User: The target is an AlpA family phage regulatory protein from Polymorphobacter glacialis.

Target sequence: MNTAFDEGPRIYRAGQLYNVVGLKRNAIEQRMQQNDFPKPIILGPRSKGWLVHEVHSWLLERKAQRDATGQGHNPCPRPKARAG

Starting binder: SARLAELAKDPDAQKAINVFAVLMMMDGEPEGPDDIARRAELLAELEALAAKNEKAGEAIGELMKQIPPGYNGIAFREIKRIHRRYRRPWRRLQ

In silico complex, binder last:
């Protein structure tokens, strides 16, 4: 399936990231401080985010940990459809 | 960088790397009062690490090299101030 950014590096911005990984900002910050989440990159004055491949690799690592421990699957987060 | 990977073996330097990353995650995003307070707390932690361990200060300098010219976020400006303060020659005497 084609993505919106077929050329060049693909990134998630913070708002996209929360929905993709099912974690809120504070949880991501805590994981980054524990060296357990990919770090963002700064590409320019108004261009920063997380490389999609790094986030997906992190998710696959979490799936492997779940499968090795015999736990079920991580719940899917609900996307925020609108304010309010 | 290869130097940054070597520095990351030091626990305080690794903590500084992690705190730097969180600050850059926050920088340039919309801020409420809690965000301003959290930025200050993280900056204080980063400064304490740089003051405590020169490898943490060196790691900050290596990370700053990865930031493109023209980036001017509030957190990054404060990080530059911390690094300048703790890279002076008197701290390099060993």
């Amino acid at each position: 399936m084609n993505t919106a950014f077929d050329e060049g590096p693909r990134i998630y911005r913070a708002g996209q990231l929360y929905n993709v990984v099912g974690l809120k900002r504070n949880a991501i910050e805590q994981r980054m401080q524990q060296n357990d989440f990919p770090k963002p990159i700064i590409l320019g004055p108004r261009s920063k985010g997380w490389l999609v491949h790094e986030v997906h690799s992190w998710l696959l690592e979490r799936k492997a940990q779940r499968d090795a421990t015999g736990q079920g699957h991580n719940p899917c987060p609900r996307p925020k459809a609108r304010a309010g | 960088s290869a130097r940054l990977a070597e520095l990351a073996k030091d626990p305080d330097a690794q903590k500084a790397i992690n705190v730097f990353a969180v600050l850059m995650m926050m920088d340039g995003e919309p801020e409420g009062p809690d965000d301003i307070a959290r930025r200050a707390e993280l900056l204080a932690e980063l400064e304490a690490l740089a003051a405590k361990n020169e490898k943490a200060g060196e790691a900050i300098g290596e990370l700053m090299k990865q930031i493109p010219p023209g980036y001017n976020g509030i957190a990054f400006r404060e990080i530059k101030r911390i690094h300048r303060r703790y890279r002076r020659p008197w701290r390099r005497l060993q």

Expert: All structures and binding effects here are computed predictions, not measurements.

User: The first round mutates binder Ile17 to Arg, Ala21 to Met and Leu42 to Phe. The first two touch target Lys39, and Leu42 grazes Gln33. Would the binder hold on more firmly?

Expert: No, much less firmly, the prediction says. Met21 adds target Pro40 and Phe42 meets Gln33, but Arg17 puts positive charge beside Lys39. Repulsion may contribute, though no mutation is isolated.

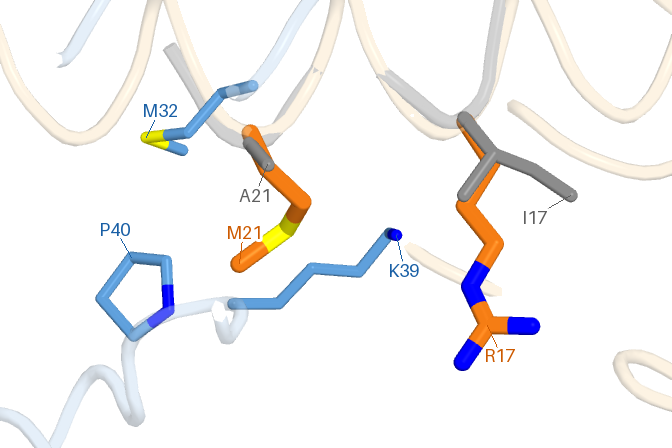
Ala21 to Met and Ile17 to Arg near target Met32, Lys39 and Pro40, with old side chains gray, new ones orange and target residues blue. The close-ups each come from a single predicted structure, whose polar contacts are dashed; only those that persist from model to model count as bonds in the text.

User: Binder Val22 rests against target Glu29 and Met32. What happens with Val22 to Lys?

Expert: Predicted binding decreases sharply, and no reliable pose emerges. Despite the nearby glutamate, a long, charged side chain probably fits poorly against Met32.

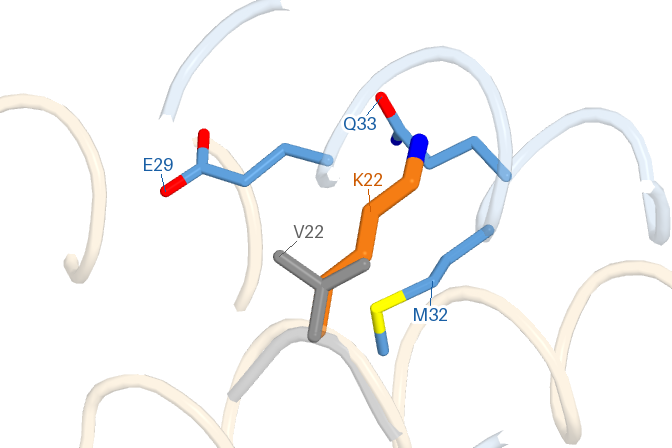
Val22 to Lys, overlaid on the earlier pose, near target Glu29, Met32 and Gln33.

User: Which way would Val22 to Thr with Glu29 to Met move binding? The binder's Glu29 forms a salt bridge with target Lys48.

Expert: Downward, in the prediction. Thr22 trades target Met32 for Gln33, while Met29 leaves Lys48 for Arg25. Losing either the hydrophobic contact or the salt bridge could explain it.

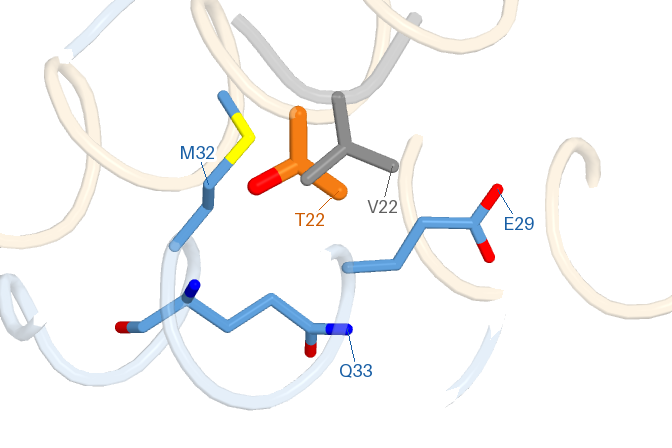
Val22 to Thr near target Glu29, Met32 and Gln33.

User: Binder Gln14 only brushes target Asn35 and Lys39. Is Gln14 to Tyr a gain or a loss?

Expert: A large predicted loss, with no dependable pose. The ring may crowd this edge, but such faint contacts explain little.

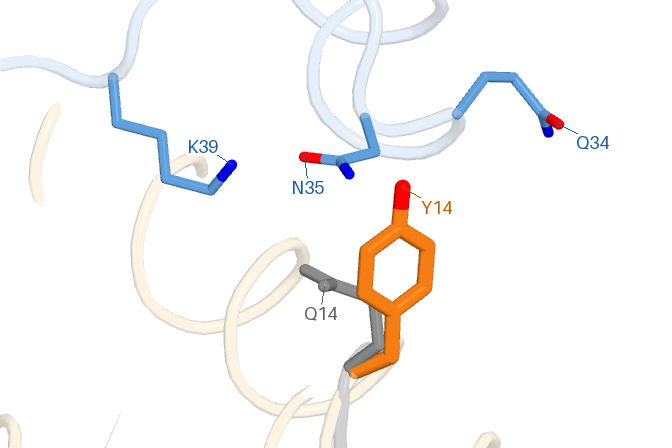
Gln14 to Tyr, overlaid on the earlier pose, near target Gln34, Asn35 and Lys39.

User: What's the verdict on Asn18 to Leu with Met25 to Ile? Asn18 hydrogen-bonds to target Lys39 and the Gln33 backbone. Met25 nestles among target Tyr18, Arg25, Ile28, Glu29, Met32 and Trp50.

Expert: Very unfavourable, with much weaker predicted binding and an uncertain pose. Leucine cannot make those hydrogen bonds, and branched isoleucine may fit the pocket poorly.

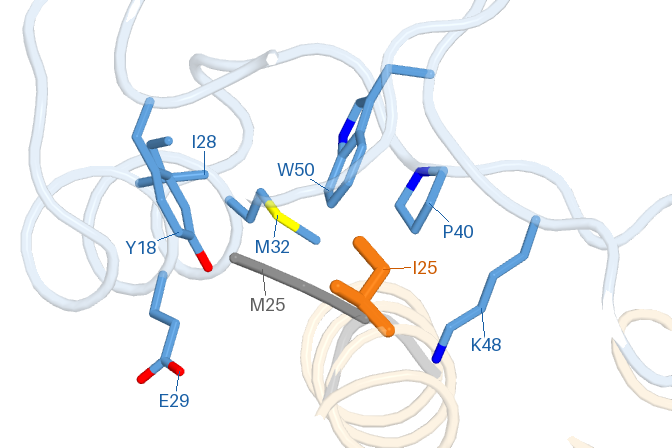
Met25 to Ile, overlaid on the earlier pose, amid target residues including Ile28, Met32 and Trp50.

User: Binder Gly70 skims target Pro45. Does Gly70 to Ile, with Met25 to Phe in that pocket, undermine the running best?

Expert: Yes, severely, in the prediction, leaving no trustworthy pose. The pocket may need methionine's flexibility, or the loop may need glycine's.

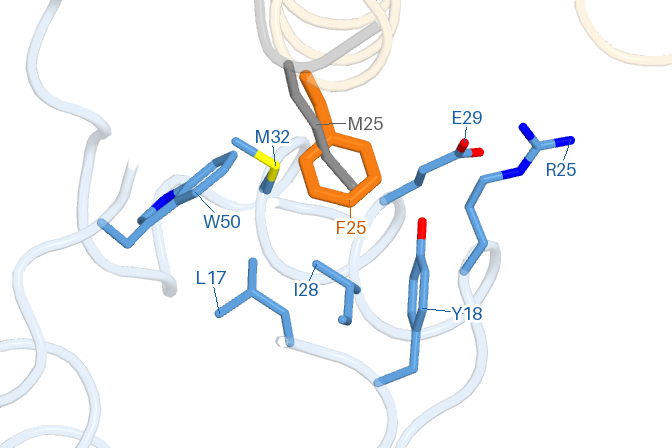
Met25 to Phe amid target residues including Tyr18, Ile28, Met32 and Trp50.

User: Would Met26 to Arg with Asn72 to Asp give a firmer hold? Met26 grazes target Arg25, Glu29 and Lys48, while Asn72 has no lasting contact.

Expert: Yes, a firmer predicted hold, and this becomes the running best. Arg26 forms a salt bridge with target Glu29, perhaps outweighing repulsion from Arg25. Asp72 shows no stable contact here, though it may contribute.

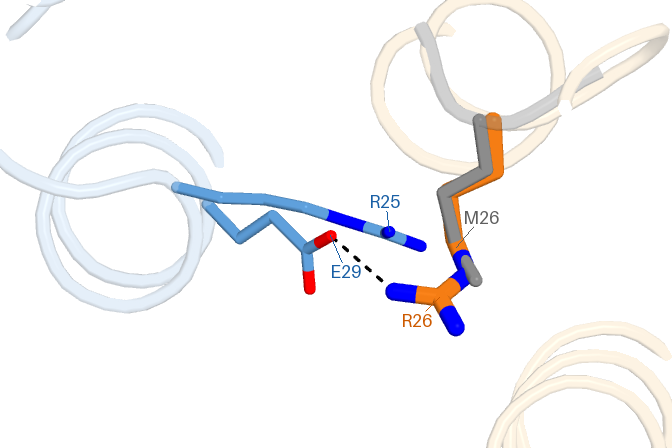
Met26 to Arg near target Arg25 and Glu29.

User: Suppose we introduce Asn18 to Thr alone, where the asparagine bonds to target Gln33 and Lys39. What happens?

Expert: Predicted binding decreases steeply. Thr18 still touches target Met32, Gln33 and Asn35 but makes neither hydrogen bond, which this version of the binder seems to need.

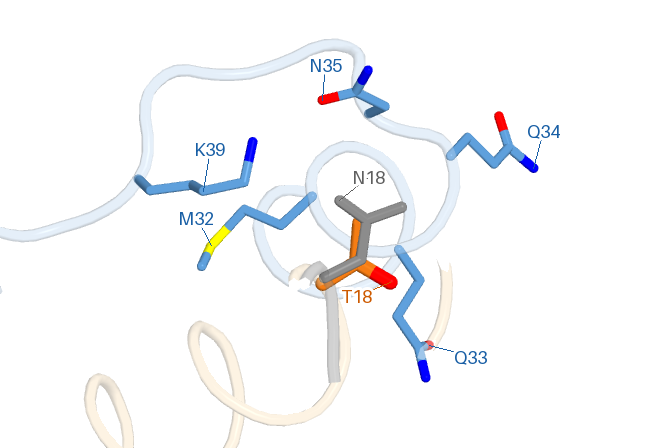
Asn18 to Thr near target Met32, Gln33, Asn35 and Lys39.

User: Binder Ala21 touches target Lys39. In what direction would Ala21 to Trp move binding?

Expert: Upward, by prediction, giving a new running best. Trp21 lies against target Lys39 and Pro40, and its broad ring probably covers more nonpolar surface. The gain comes even though binder Ile17 and Asn18 lose their links to Lys39.

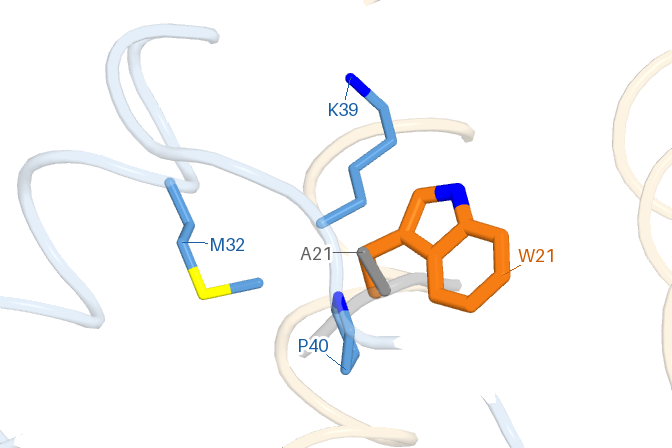
Ala21 to Trp near target Met32, Lys39 and Pro40.

User: Are Trp21 to Ser, Glu45 to Gln and Pro89 to Phe a gain or a loss? Trp21 covers target Lys39 and Pro40, Glu45 brushes Gln33, and Pro89 has no regular partner.

Expert: A predicted loss. Gln45 hydrogen-bonds to target Gln33 and Phe89 finds no partner, while Ser21 no longer reaches Pro40. Removing the ring is the likeliest cost.

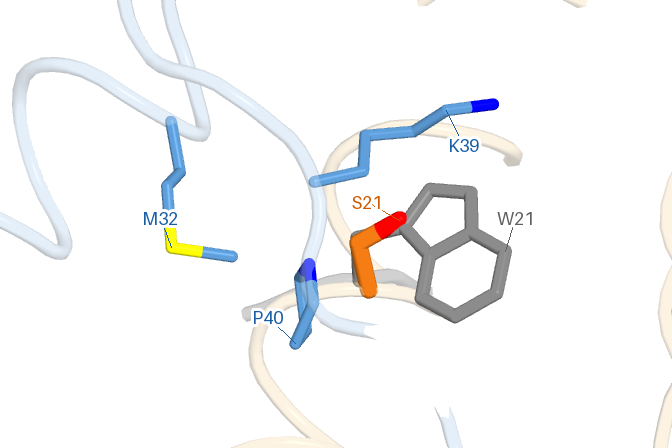
Trp21 to Ser near target Met32, Lys39 and Pro40.

User: What's the verdict on Val22 to Ile with His83 to Tyr? Val22 meets target Glu29 and Met32, and His83 makes no persistent contact.

Expert: Neutral, with predicted binding about unchanged, so neither is kept. Ile22 retains both contacts and adds target Gln33, while Tyr83 stays unengaged. A slightly larger hydrophobic residue seems tolerated.

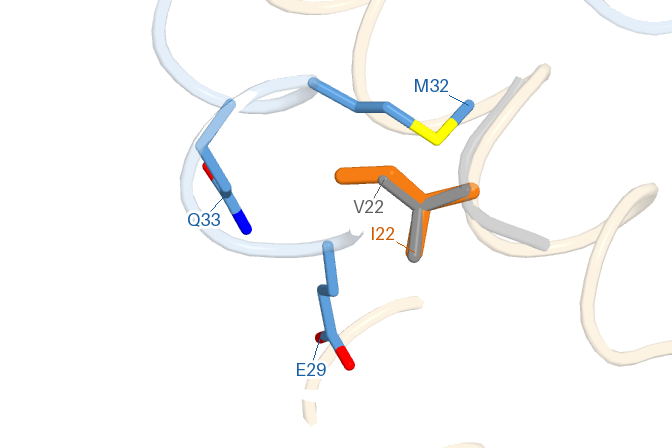
Val22 to Ile near target Glu29, Met32 and Gln33.

User: Do Asn18 to Ser, Arg38 to Ile and Asp72 to Ser undermine the running best? Asn18 bonds to the target's Gln33 backbone and Arg38 pairs with its Glu29. Asp72 now pairs with target Arg46 and bonds backbone to backbone with Pro45.

Expert: Yes, predicted binding falls drastically, without a convincing pose. Removing two salt bridges at once is a plausible cause.

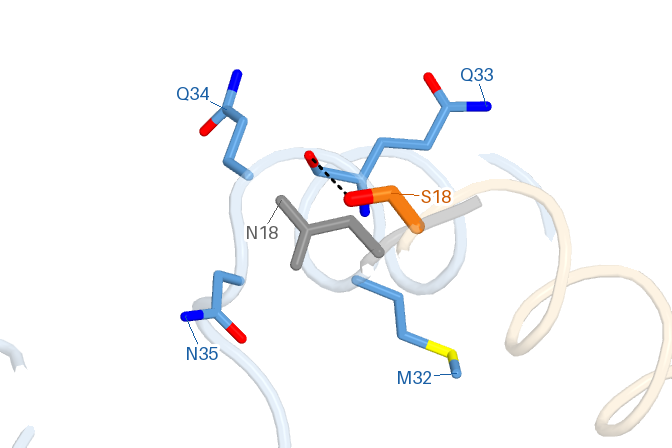
Asn18 to Ser near target Met32, Gln33, Gln34 and Asn35.

User: Would Ile17 to Lys, Tyr71 to Met and Asp72 to Glu tighten the hold? Ile17 now lacks a partner, Tyr71 leans on target Ile42 and Pro45, and Asp72 holds Pro45 and Arg46.

Expert: No, the predicted hold loosens. Lys17 stays unengaged and Met71 keeps both contacts, adding target Gly44. Glu72 loses its partners, suggesting that length matters there as well as charge.

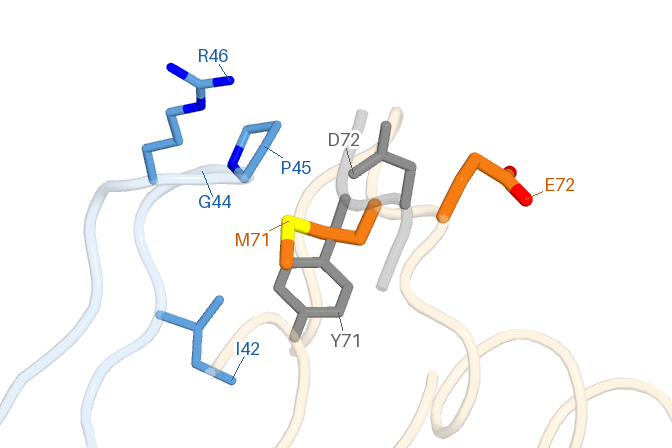
Tyr71 to Met and Asp72 to Glu near target Ile42, Gly44, Pro45 and Arg46.

User: What happens with Arg26 to Glu, Tyr71 to Phe and Asp72 to Asn? These engage target Arg25 and Glu29, Ile42 and Pro45, and Pro45 and Arg46, respectively.

Expert: Predicted binding decreases greatly. Glu26 hydrogen-bonds to target Tyr18, Phe71 swaps Pro45 for Lys48, and Asn72 disengages. The lost salt bridges from positions 26 and 72 probably outweigh the new contacts.

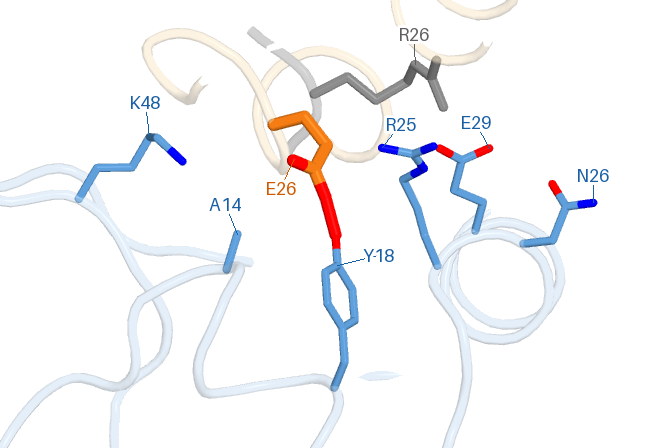
Arg26 to Glu near target residues including Tyr18, Arg25 and Glu29.

User: Which way do Asn18 to Thr, Val22 to Ile and Pro30 to Glu move binding? Asn18 touches target Gln33 and Asn35, Val22 meets Glu29 and Met32, and Pro30 has no steady partner.

Expert: Upward, in the prediction, and all three enter the running best. Thr18 and Ile22 both touch target Gln33, and binder Lys15 hydrogen-bonds to it. Glu30's backbone bonds to target Arg25, perhaps using the amide hydrogen that proline lacks. Thr18 hurt earlier, so its new surroundings may compensate, but no single mutation can take the credit.

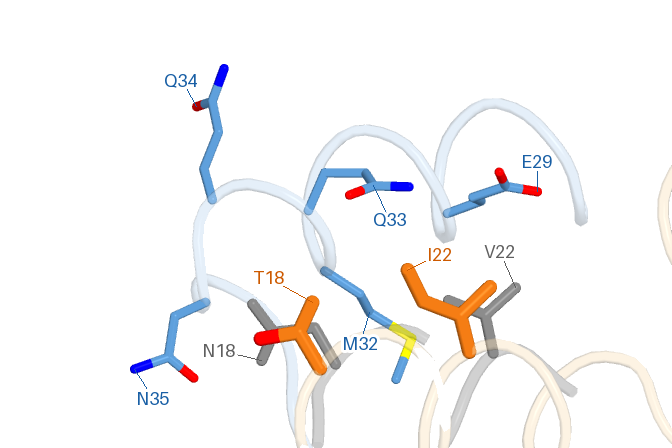
Val22 to Ile and Asn18 to Thr near target Glu29, Met32, Gln33 and Asn35.

User: Is Ala13 to Gly with Met24 to Leu a gain or a loss? Ala13 has no lasting contact, and Met24 sits against target Ile42.

Expert: Neither, as predicted, and the running best stands. Gly13 stays unengaged, while Leu24 preserves the Ile42 contact.

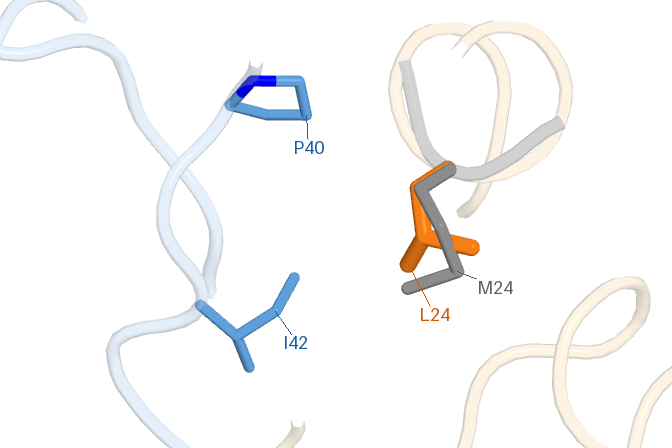
Met24 to Leu near target Pro40 and Ile42.

User: What's the verdict on Met24 to Leu alone, beside target Ile42?

Expert: Neutral. Predicted binding is about unchanged, so Met24 stays. Leucine again meets target Ile42, suggesting that either hydrophobic side chain serves.

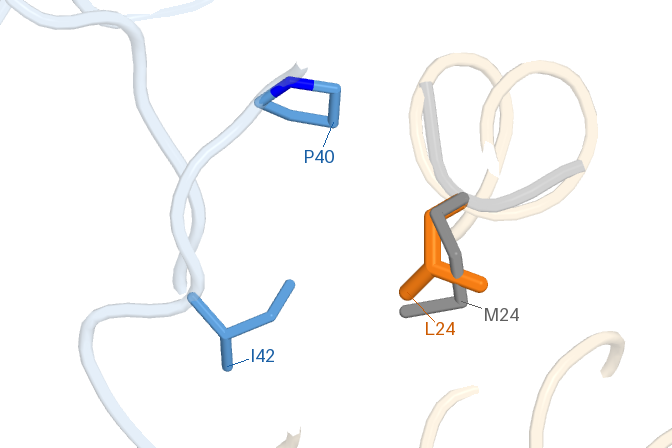
Met24 to Leu alone, near target Pro40 and Ile42.

User: Do Glu31 to Arg, Arg38 to Gln and Gly70 to Ala undermine the running best? Glu31 has no regular partner, Arg38 pairs with target Glu29, and Gly70 skims Pro45.

Expert: Yes, predicted binding drops heavily and the pose becomes uncertain, so none is kept. Losing the salt bridge, adding positive charge or stiffening the loop could each contribute.

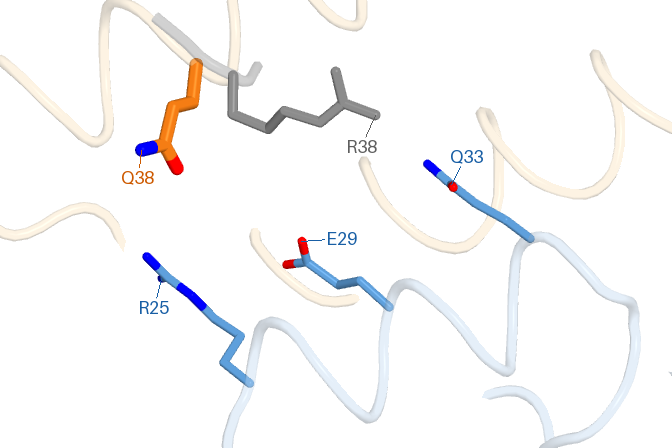
Arg38 to Gln near target Arg25, Glu29 and Gln33.

User: Which design is best overall?

Expert: The one from round fifteen, predicted to bind far better than the start, with a confidently modelled interface. It carries Asn18 to Thr, Ala21 to Trp, Val22 to Ile, Met26 to Arg, Pro30 to Glu and Asn72 to Asp.

Final binder: SARLAELAKDPDAQKAITVFWILMMRDGEEEGPDDIARRAELLAELEALAAKNEKAGEAIGELMKQIPPGYDGIAFREIKRIHRRYRRPWRRLQ

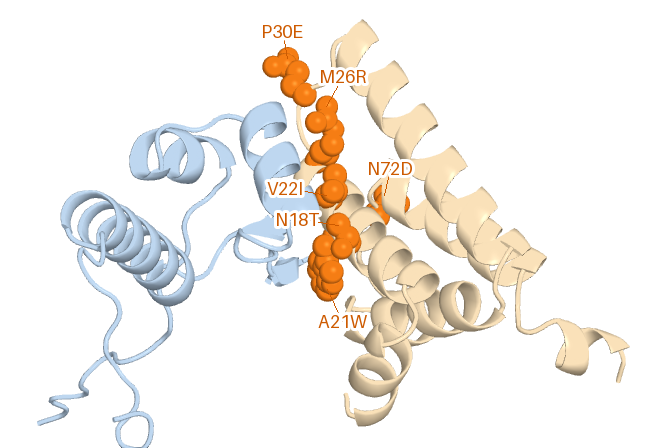
The final complex, with the target pale blue, the binder pale orange and side chains that differ from the start as orange spheres.

User: What does this target want from a binder?

Expert: The predictions favor a hydrophobic centre: flexible Met25 against target Ile28, Met32 and Trp50, broad Trp21 over Lys39 and Pro40, valine or isoleucine at 22 against Met32, and methionine or leucine at 24 against Ile42. Binder Ile67, Pro68 and Tyr71 also cover that isoleucine.

Around this centre, they favor complementary charges. Binder Arg26 and Arg38 pair with target Glu29, while binder Glu29, Asp35 and Asp72 pair with target Lys48, Arg25 and Arg46, respectively. The backbones of binder Met25, Asp27, Glu30 and Asp72 add hydrogen bonds.

The predictions disfavor lysine at 22 and tyrosine at 14, and threonine at 18 succeeds only alongside other changes. With less certainty, because these mutations come in groups, they argue against replacing Met25 or Gly70, shrinking Trp21, placing arginine beside target Lys39, or breaking the salt bridges.